The target is a DUF4426 domain-containing protein from Aliikangiella.

Target sequence: MIGFNSKLFHLSQYSRRFLLIITSIIAAFSFTTSANEHTVGDVTVNYNALSAAMIPAEVASQYGITRSGRTGIVNIAVSKSGEPVIANIFGHGKNLAGQLKELAFKEIKEEKAIYYIATFTFRDGEKLIFDLQVQAEKKGILIPVKFKQQLYTQ

Starting binder sequence: EEEEEEEEEEEEKEKQKRAAISFLAQIYANMIYKIAKKGGPNAEEKIEKLIEEFLRAVAKILQ

Predicted complex (target, then binder):
Amino acid sequence: MIGFNSKLFHLSQYSRRFLLIITSIIAAFSFTTSANEHTVGDVTVNYNALSAAMIPAEVASQYGITRSGRTGIVNIAVSKSGEPVIANIFGHGKNLAGQLKELAFKEIKEEKAIYYIATFTFRDGEKLIFDLQVQAEKKGILIPVKFKQQLYTQ
Amino acid sequence: EEEEEEEEEEEEKEKQKRAAISFLAQIYANMIYKIAKKGGPNAEEKIEKLIEEFLRAVAKILQ
Repeated sequence: MIGFNSKLFHLSQYSRRFLLIITSIIAAFSFTTSANEHTVGDVTVNYNALSAAMIPAEVASQYGITRSGRTGIVNIAVSKSGEPVIANIFGHGKNLAGQLKELAFKEIKEEKAIYYIATFTFRDGEKLIFDLQVQAEKKGILIPVKFKQQLYTQ
Repeated sequence: EEEEEEEEEEEEKEKQKRAAISFLAQIYANMIYKIAKKGGPNAEEKIEKLIEEFLRAVAKILQ
């Protein structure tokens, strides 16, 4: 595997800069602790929310996501004993005024990951409350996941 | 008492930024890896544009 990376290093000086930039970004994330993570037994739920405008256009197209500064994404990833698993995800979001944000989660399988994405509309600076129930492997207990997040348009 | 609430809000915002950046990094890195593995005449240009877009997205999250 290291030999393949050495082959990439023999590209132009431009290509080496890309690898250094990518490596630096990955290294910076190595200094962060796991954030927005909830573990019950051997099941871990990772969750986050962000503007859909930050997703690459090709990825948003593949996922069927409207790439808009007013569209938000809730992302959920579930693992069991360190391995990605499928899940049922139920729940909703709302703002502080009680306006409901309906969430229809779409399963997205990648080679080494399984995650769930739901979209909603939001206004700049809106504070959102997400109240979710996660069921690993579509059976067994429902794990509550609650979080608040403020989102901004880009 | 009020200072504790403000500290918790700032810590939570930092966690949310890290979680969003981590997710984006995974998405962009996976796409860059696929393009690099496939290769082709426009691979370097496509990768450069994705790196620039990722860095802009990170900058917006951190501002």

All structures and binding effects described here come from computer prediction, not laboratory measurement.

## Asn30 to Arg

Should Asn30 to Arg be adopted in the binder's first helix, the target is predicted to be held more tightly. Asn30 hydrogen bonds to target Glu110, whereas arginine packs against it. A long, positive side chain plausibly suits this acidic neighbor, although no salt bridge appears. The gain comes despite the second helix losing contacts with target Tyr14 and Phe18. This mutant becomes the parent, the design on which further edits are made.

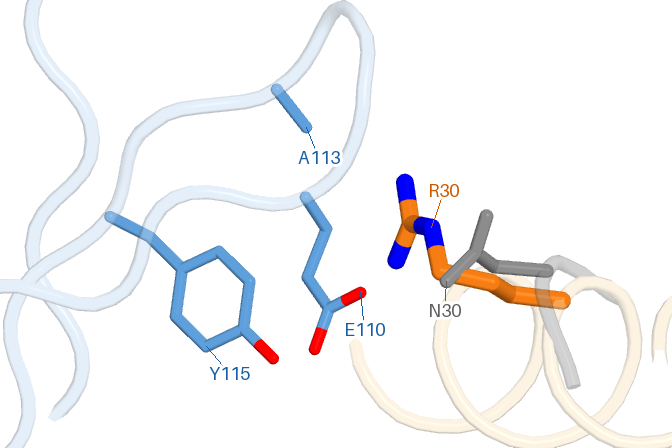
Asn30 to Arg near target Glu110, Ala113 and Tyr115, with the old side chain gray, the new one orange and target residues blue. Dashes in these pictures mark polar contacts in a single prediction; some don't hold up in repeat predictions, and the text doesn't count them.

## Positions 19, 32, 33 and 53

It seems that Ala19 to Gly, Ile32 to Met, Tyr33 to Phe and Glu53 to Leu, placed together in the parent, are inconsequential for predicted binding. Glycine gives up alanine's packing on target Ala35 and Asn36, and Leu53 finds no lasting partner. Met32 and Phe33 pick up hydrophobic contacts with target Ile22 and Leu19, respectively. Gains and losses may cancel, and the parent stays.

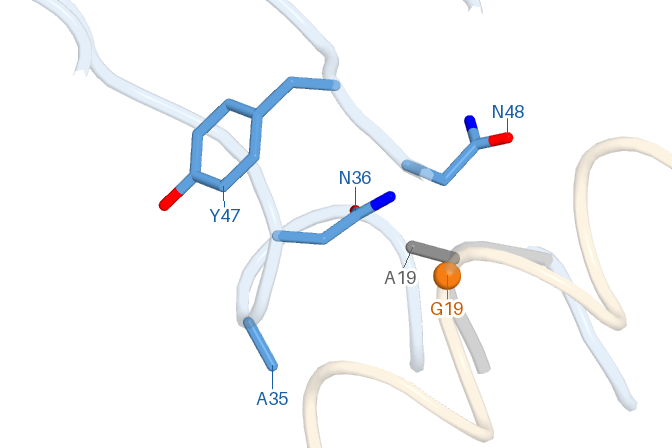
Ala19 to Gly beside target Ala35, Asn36, Tyr47 and Asn48.

## Positions 15, 16, 18 and 24

For the mutant with Lys15 to Asn, Gln16 to Phe, Arg18 to Lys and Leu24 to Ser, the modelled interface binds far worse. No reliable placement emerges, so only the parent's contacts offer clues. Phenylalanine cannot reproduce Gln16's hydrogen bond to the backbone of target Lys148, and small, polar serine is a poor substitute for Leu24 against target Leu50 and Met54. Either could contribute, and the set is discarded.

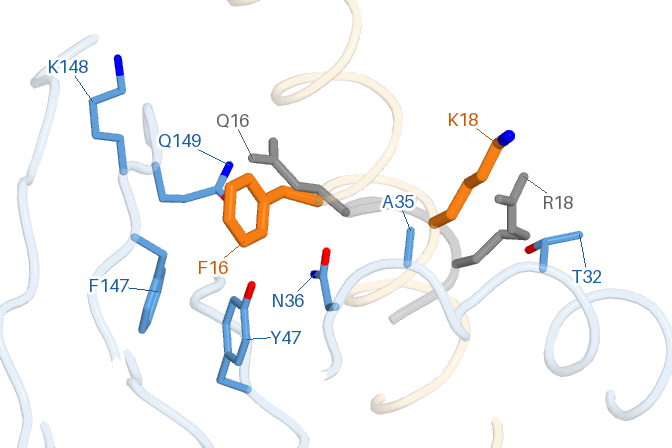
Gln16 to Phe and Arg18 to Lys, with target Thr32, Lys148 and Gln149.

## Positions 22, 24, 30 and 44

Combining Ser22 to Thr, Leu24 to Phe, Arg30 to Lys and Glu44 to Asp seems to hurt predicted binding badly. The model cannot place this mutant with confidence. In the parent, Ser22 hydrogen bonds to target Thr32, and Leu24 rests on target Leu50 and Met54. A branched threonine or a bulky ring might crowd those sites, but no single edit can be blamed. None is kept.

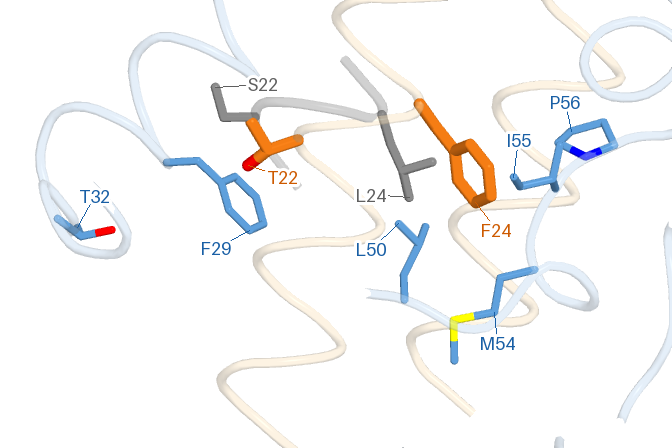
Leu24 to Phe and Ser22 to Thr, with target Thr32, Leu50 and Met54.

## Positions 15, 18, 30 and 48

Engagement of the target by the mutant with Lys15 to Glu, Arg18 to Lys, Arg30 to Lys and Glu48 to Asp is predicted to remain about the same. Binder positions 15 and 18 still pack on target Ala35 and Thr32, despite the charge reversal at 15, and Asp48 makes no steady contact. Lys30 forms a salt bridge with target Glu110 while binder Lys34 loses its own, so one charge pair apparently replaces another. The parent is retained.

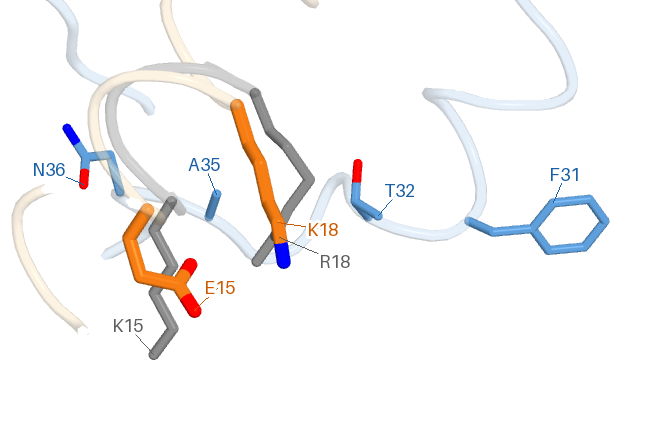
Arg18 to Lys and Lys15 to Glu near target Thr32 and Ala35.

## Positions 23, 28, 51 and 57

With Phe23 to Asn, Tyr28 to Ile, Ile51 to Met and Ala57 to Val, the predicted association deteriorates sharply, leaving no dependable pose. The parent's Phe23 sits among target Asn48, Leu50, Ile73, Asn75, Tyr115 and Ile117, a site asparagine would probably underfill. Isoleucine cannot make Tyr28's hydrogen bond to the backbone of target Met54. Losing both rings is a likelier cause than the milder swaps in the second helix, but all four edits are dropped.

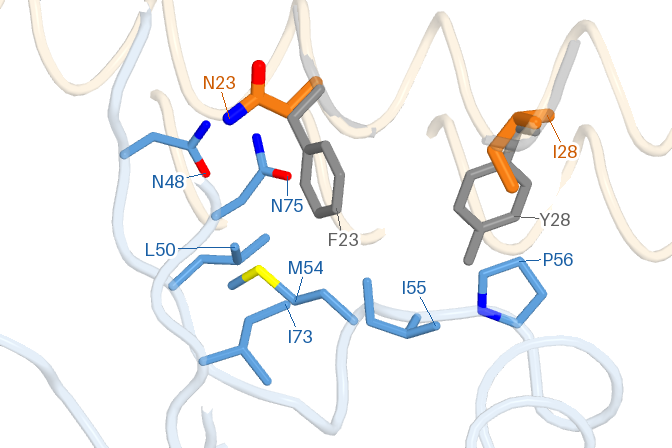
Phe23 to Asn and Tyr28 to Ile, laid onto the parent's pose near target Leu50, Met54 and Ile73.

## Positions 12, 23, 34 and 44

Should Glu12 to Gln, Phe23 to Tyr, Lys34 to Met and Glu44 to Asn be adopted, the target is expected to be held about equally tightly. Tyr23 keeps much of phenylalanine's packing, though not against target Ile73 and Ile117, suggesting that an aromatic ring is the main need here. Met34 forfeits the salt bridge to target Glu110 without evident cost, while positions 12 and 44 scarcely reach the target. The parent stands.

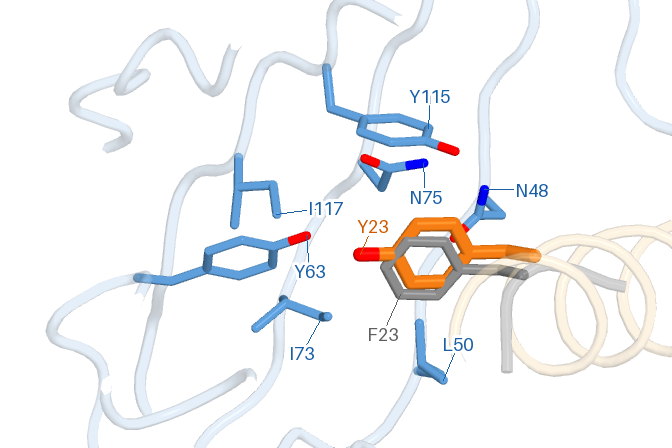
Phe23 to Tyr among target Asn48, Leu50, Ile73, Asn75 and Tyr115.

## Positions 16, 18, 24 and 28

It seems that Gln16 to Tyr, Arg18 to Ile, Leu24 to Met and Tyr28 to Val are together highly unfavorable to predicted binding. Met24 preserves leucine's contacts, but the other edits each cost a hydrogen bond: to the target backbone at Lys148 for position 16, to Thr32 for 18, and to the Met54 backbone for 28. Binder Ile27 and Met31 also leave target Pro56. New packing by Tyr16 on target Leu151 apparently cannot compensate, and the mutant is set aside.

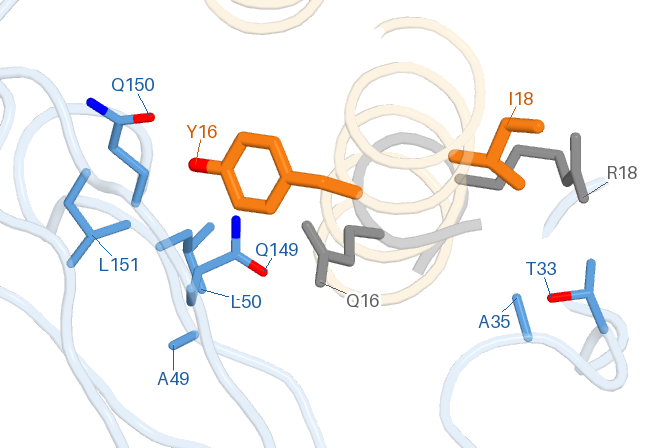
Gln16 to Tyr and Arg18 to Ile near target Thr33, Gln149 and Leu151.

## Positions 15 and 28

For the Lys15 to Phe and Tyr28 to Leu mutant, the computed interface binds much worse. Phe15 still packs on target Ala35, but Leu28 loses both the hydrogen bond to the target's Met54 backbone and the packing on its Pro56. Binder Ile27 and Met31 again come away from that proline. Although never edited alone, Tyr28 is the stronger suspect, since each of its replacements accompanies a large predicted loss. Neither edit is kept.

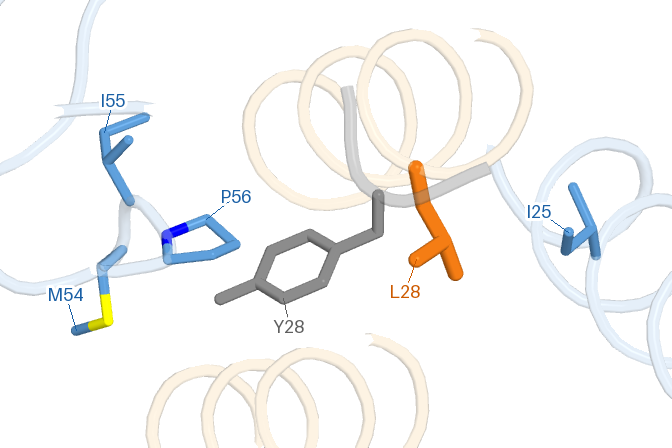
Tyr28 to Leu beside target Met54, Ile55 and Pro56.

## Positions 15 and 20

Pairing Lys15 to Arg with Ala20 to Asn seems to help predicted binding. Arg15 packs on target Ala35 as lysine does. Ala20 only grazes a target strand, whereas asparagine hydrogen bonds to its Asn48 and the backbone of Ala49, and packs on its Leu50. An amide can both donate and accept hydrogen bonds, which suits such a site. The contacts point to Asn20, though the edits are not separated, and both enter the new parent.

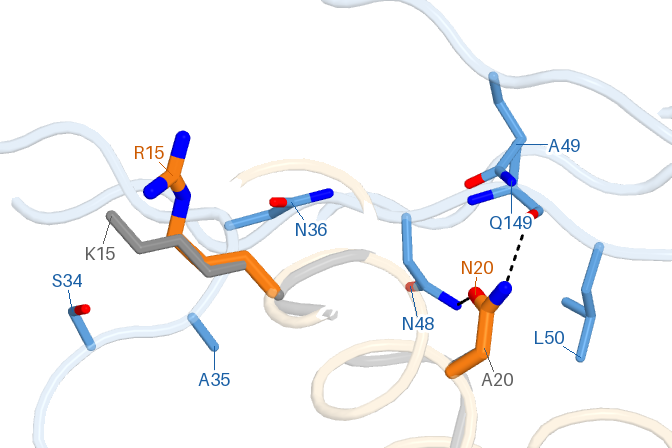
Ala20 to Asn and Lys15 to Arg, with target Ala35, Asn48, Ala49 and Leu50.

## Positions 16, 18, 26 and 44

Engagement of the target by the mutant with Gln16 to Asn, Arg18 to Ala, Gln26 to Glu and Glu44 to Pro is predicted to intensify. Asn16 keeps the hydrogen bond to the target's Lys148 backbone and trades one with target Gln149 for one with Asn36. Glu26 packs on and hydrogen bonds to target Tyr115, where glutamine has no steady contact. Ala18 gives up packing on target Thr32, and Pro44 only brushes the target.

Further along the helix, binder Glu9 now pairs with target Lys127, and binder Glu12 bonds to the target's Lys148 backbone. The benefit may be spread over these polar contacts, and all four edits carry forward.

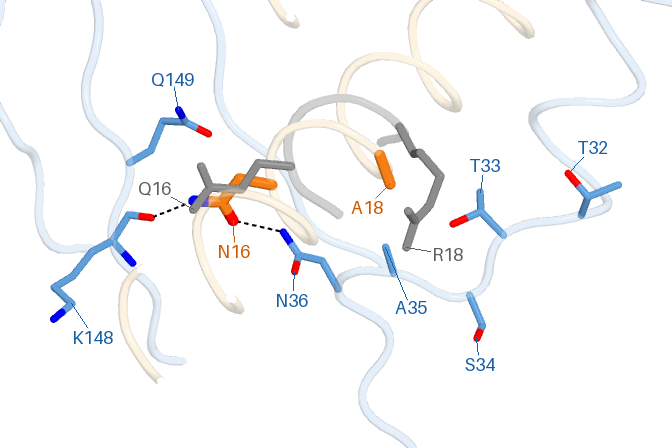
Gln16 to Asn and Arg18 to Ala near target Thr32, Asn36, Lys148 and Gln149.

## Glu53 to Asp

With Glu53 to Asp, the modelled association with the target seems to hold. Glu53, in the second helix, only skims target Pro56 and Arg67, and the shorter aspartate makes no lasting contact. There is probably little to lose here, so the parent stays.

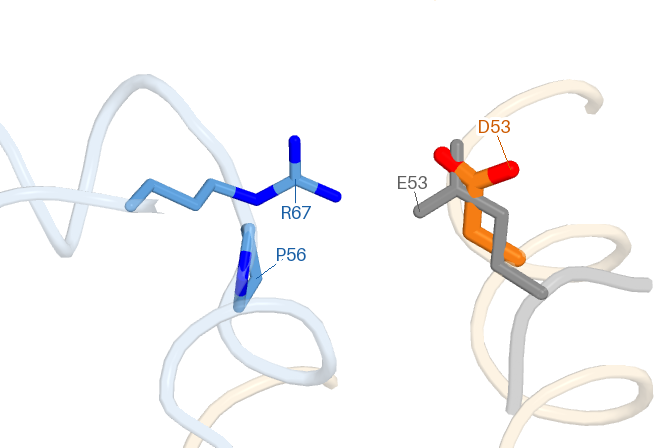
Glu53 to Asp near target Pro56 and Arg67.

## Ile61 to Lys

Should Ile61 to Lys be adopted, the target is predicted to be held more weakly. Lysine still packs on target Met54, but brings a charge to a hydrophobic contact. Binder Tyr28 loses its backbone hydrogen bond to that methionine, and binder Phe23 loses target Ile55 and Ile73. This suggests that an edit near the end of the second helix can unsettle the first. Ile61 is retained.

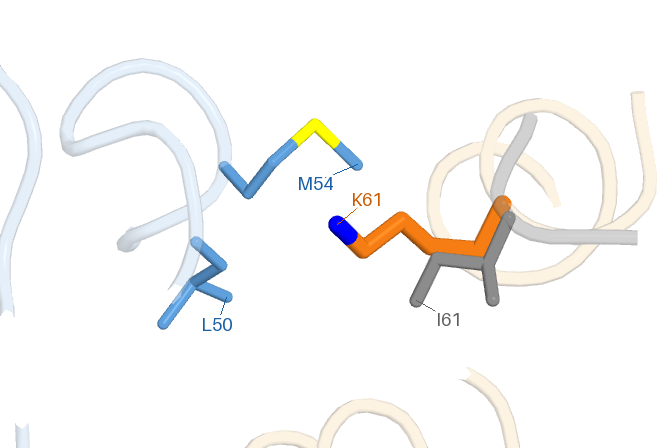
Ile61 to Lys beside target Leu50 and Met54.

## Glu9 to Gln

It seems that Glu9 to Gln, placed in the parent, makes little difference to predicted binding. Neutral glutamine loses the salt bridge with target Lys127. Charge pairs at the edge of an interface compete with water and often contribute little, which may apply here. The parent keeps Glu9.

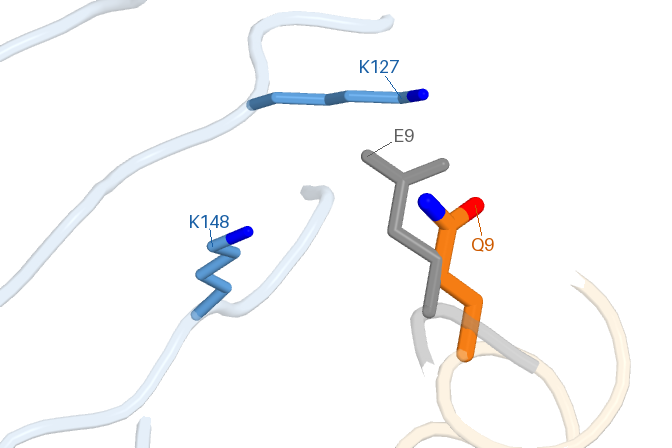
Glu9 to Gln near target Lys127 and Lys148.

## Positions 12, 26, 31 and 32

For the mutant with Glu12 to Gln, Glu26 to Asp, Met31 to Gln and Ile32 to Leu, the predicted interface binds much as before. Gln12 shifts its hydrogen bond from target Lys148 to Asn36, and Asp26 still bonds to target Tyr115. Gln31 keeps methionine's packing on target Val59 and hydrogen bonds to target Glu58, while Leu32 hardly makes contact. These look like even exchanges, and none is adopted.

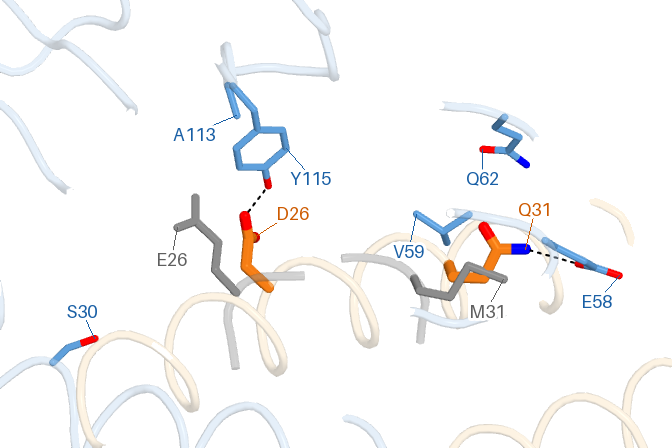
Met31 to Gln and Glu26 to Asp, with target Glu58, Val59 and Tyr115.

## Positions 25, 26, 44 and 50

Combining Ala25 to Gly, Glu26 to Gln, Pro44 to Glu and Leu50 to Tyr seems to do almost nothing to predicted binding. Gly25 loosens contact with target Ile26, while Gln26 keeps the hydrogen bond to target Tyr115. Glu44 forms a salt bridge with target Arg16, and Tyr50 leaves target Pro56 to bond with Glu58. These gains may offset losses elsewhere, including binder Tyr28's hydrogen bond, whose absence suggests that the ring also matters. The parent is unchanged.

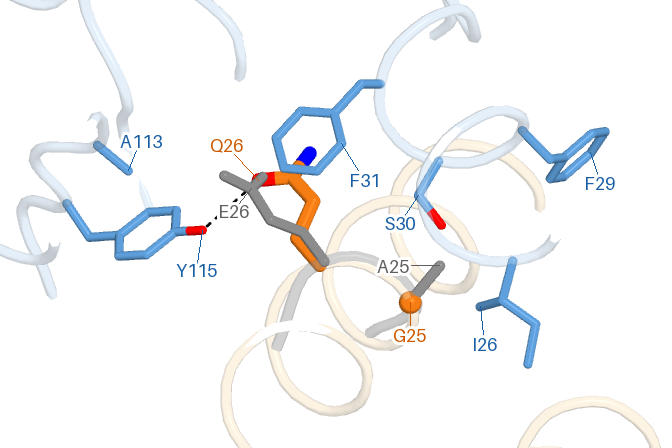
Glu26 to Gln and Ala25 to Gly near target Ile26, Ser30, Phe31 and Tyr115.

## What the target wants

The best design carries Lys15 to Arg, Gln16 to Asn, Arg18 to Ala, Ala20 to Asn, Gln26 to Glu, Asn30 to Arg and Glu44 to Pro. It is predicted to bind far better than the starting binder, with a confidently modelled interface.

Final binder sequence: EEEEEEEEEEEEKERNKAANISFLAEIYARMIYKIAKKGGPNAPEKIEKLIEEFLRAVAKILQ

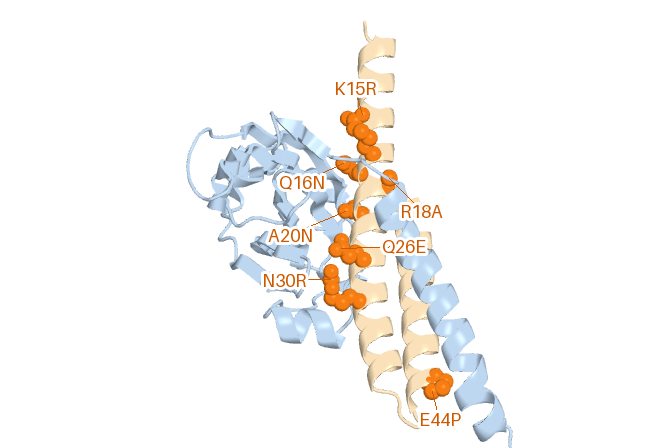
The final complex, with the target pale blue, the binder pale orange and side chains that differ from the start as orange spheres.

The predictions favor a hydrophobic center, mostly on the binder's first helix. Position 23 suits an aromatic ring against target Leu50 and Tyr115, and position 28 suits tyrosine at target Met54 and Pro56. Binder Leu24, Ala57 and Ile61 cover target Met54, while binder Ile27 packs on target Pro56 and Val59.

Around this center, they favor amides at binder positions 16 and 20 to reach the target backbone at Lys148 and Ala49, a hydrogen-bonding side chain at 26 for target Tyr115, and a long, positive one at 30 beside target Glu110. Binder positions 9, 44 and 53 appear forgiving.

The predictions argue most directly against lysine at 61. From edits made in combination, they also warn against aliphatic replacements for Tyr28, aromatic rings at 16, a small polar residue at 23, and serine or phenylalanine at 24.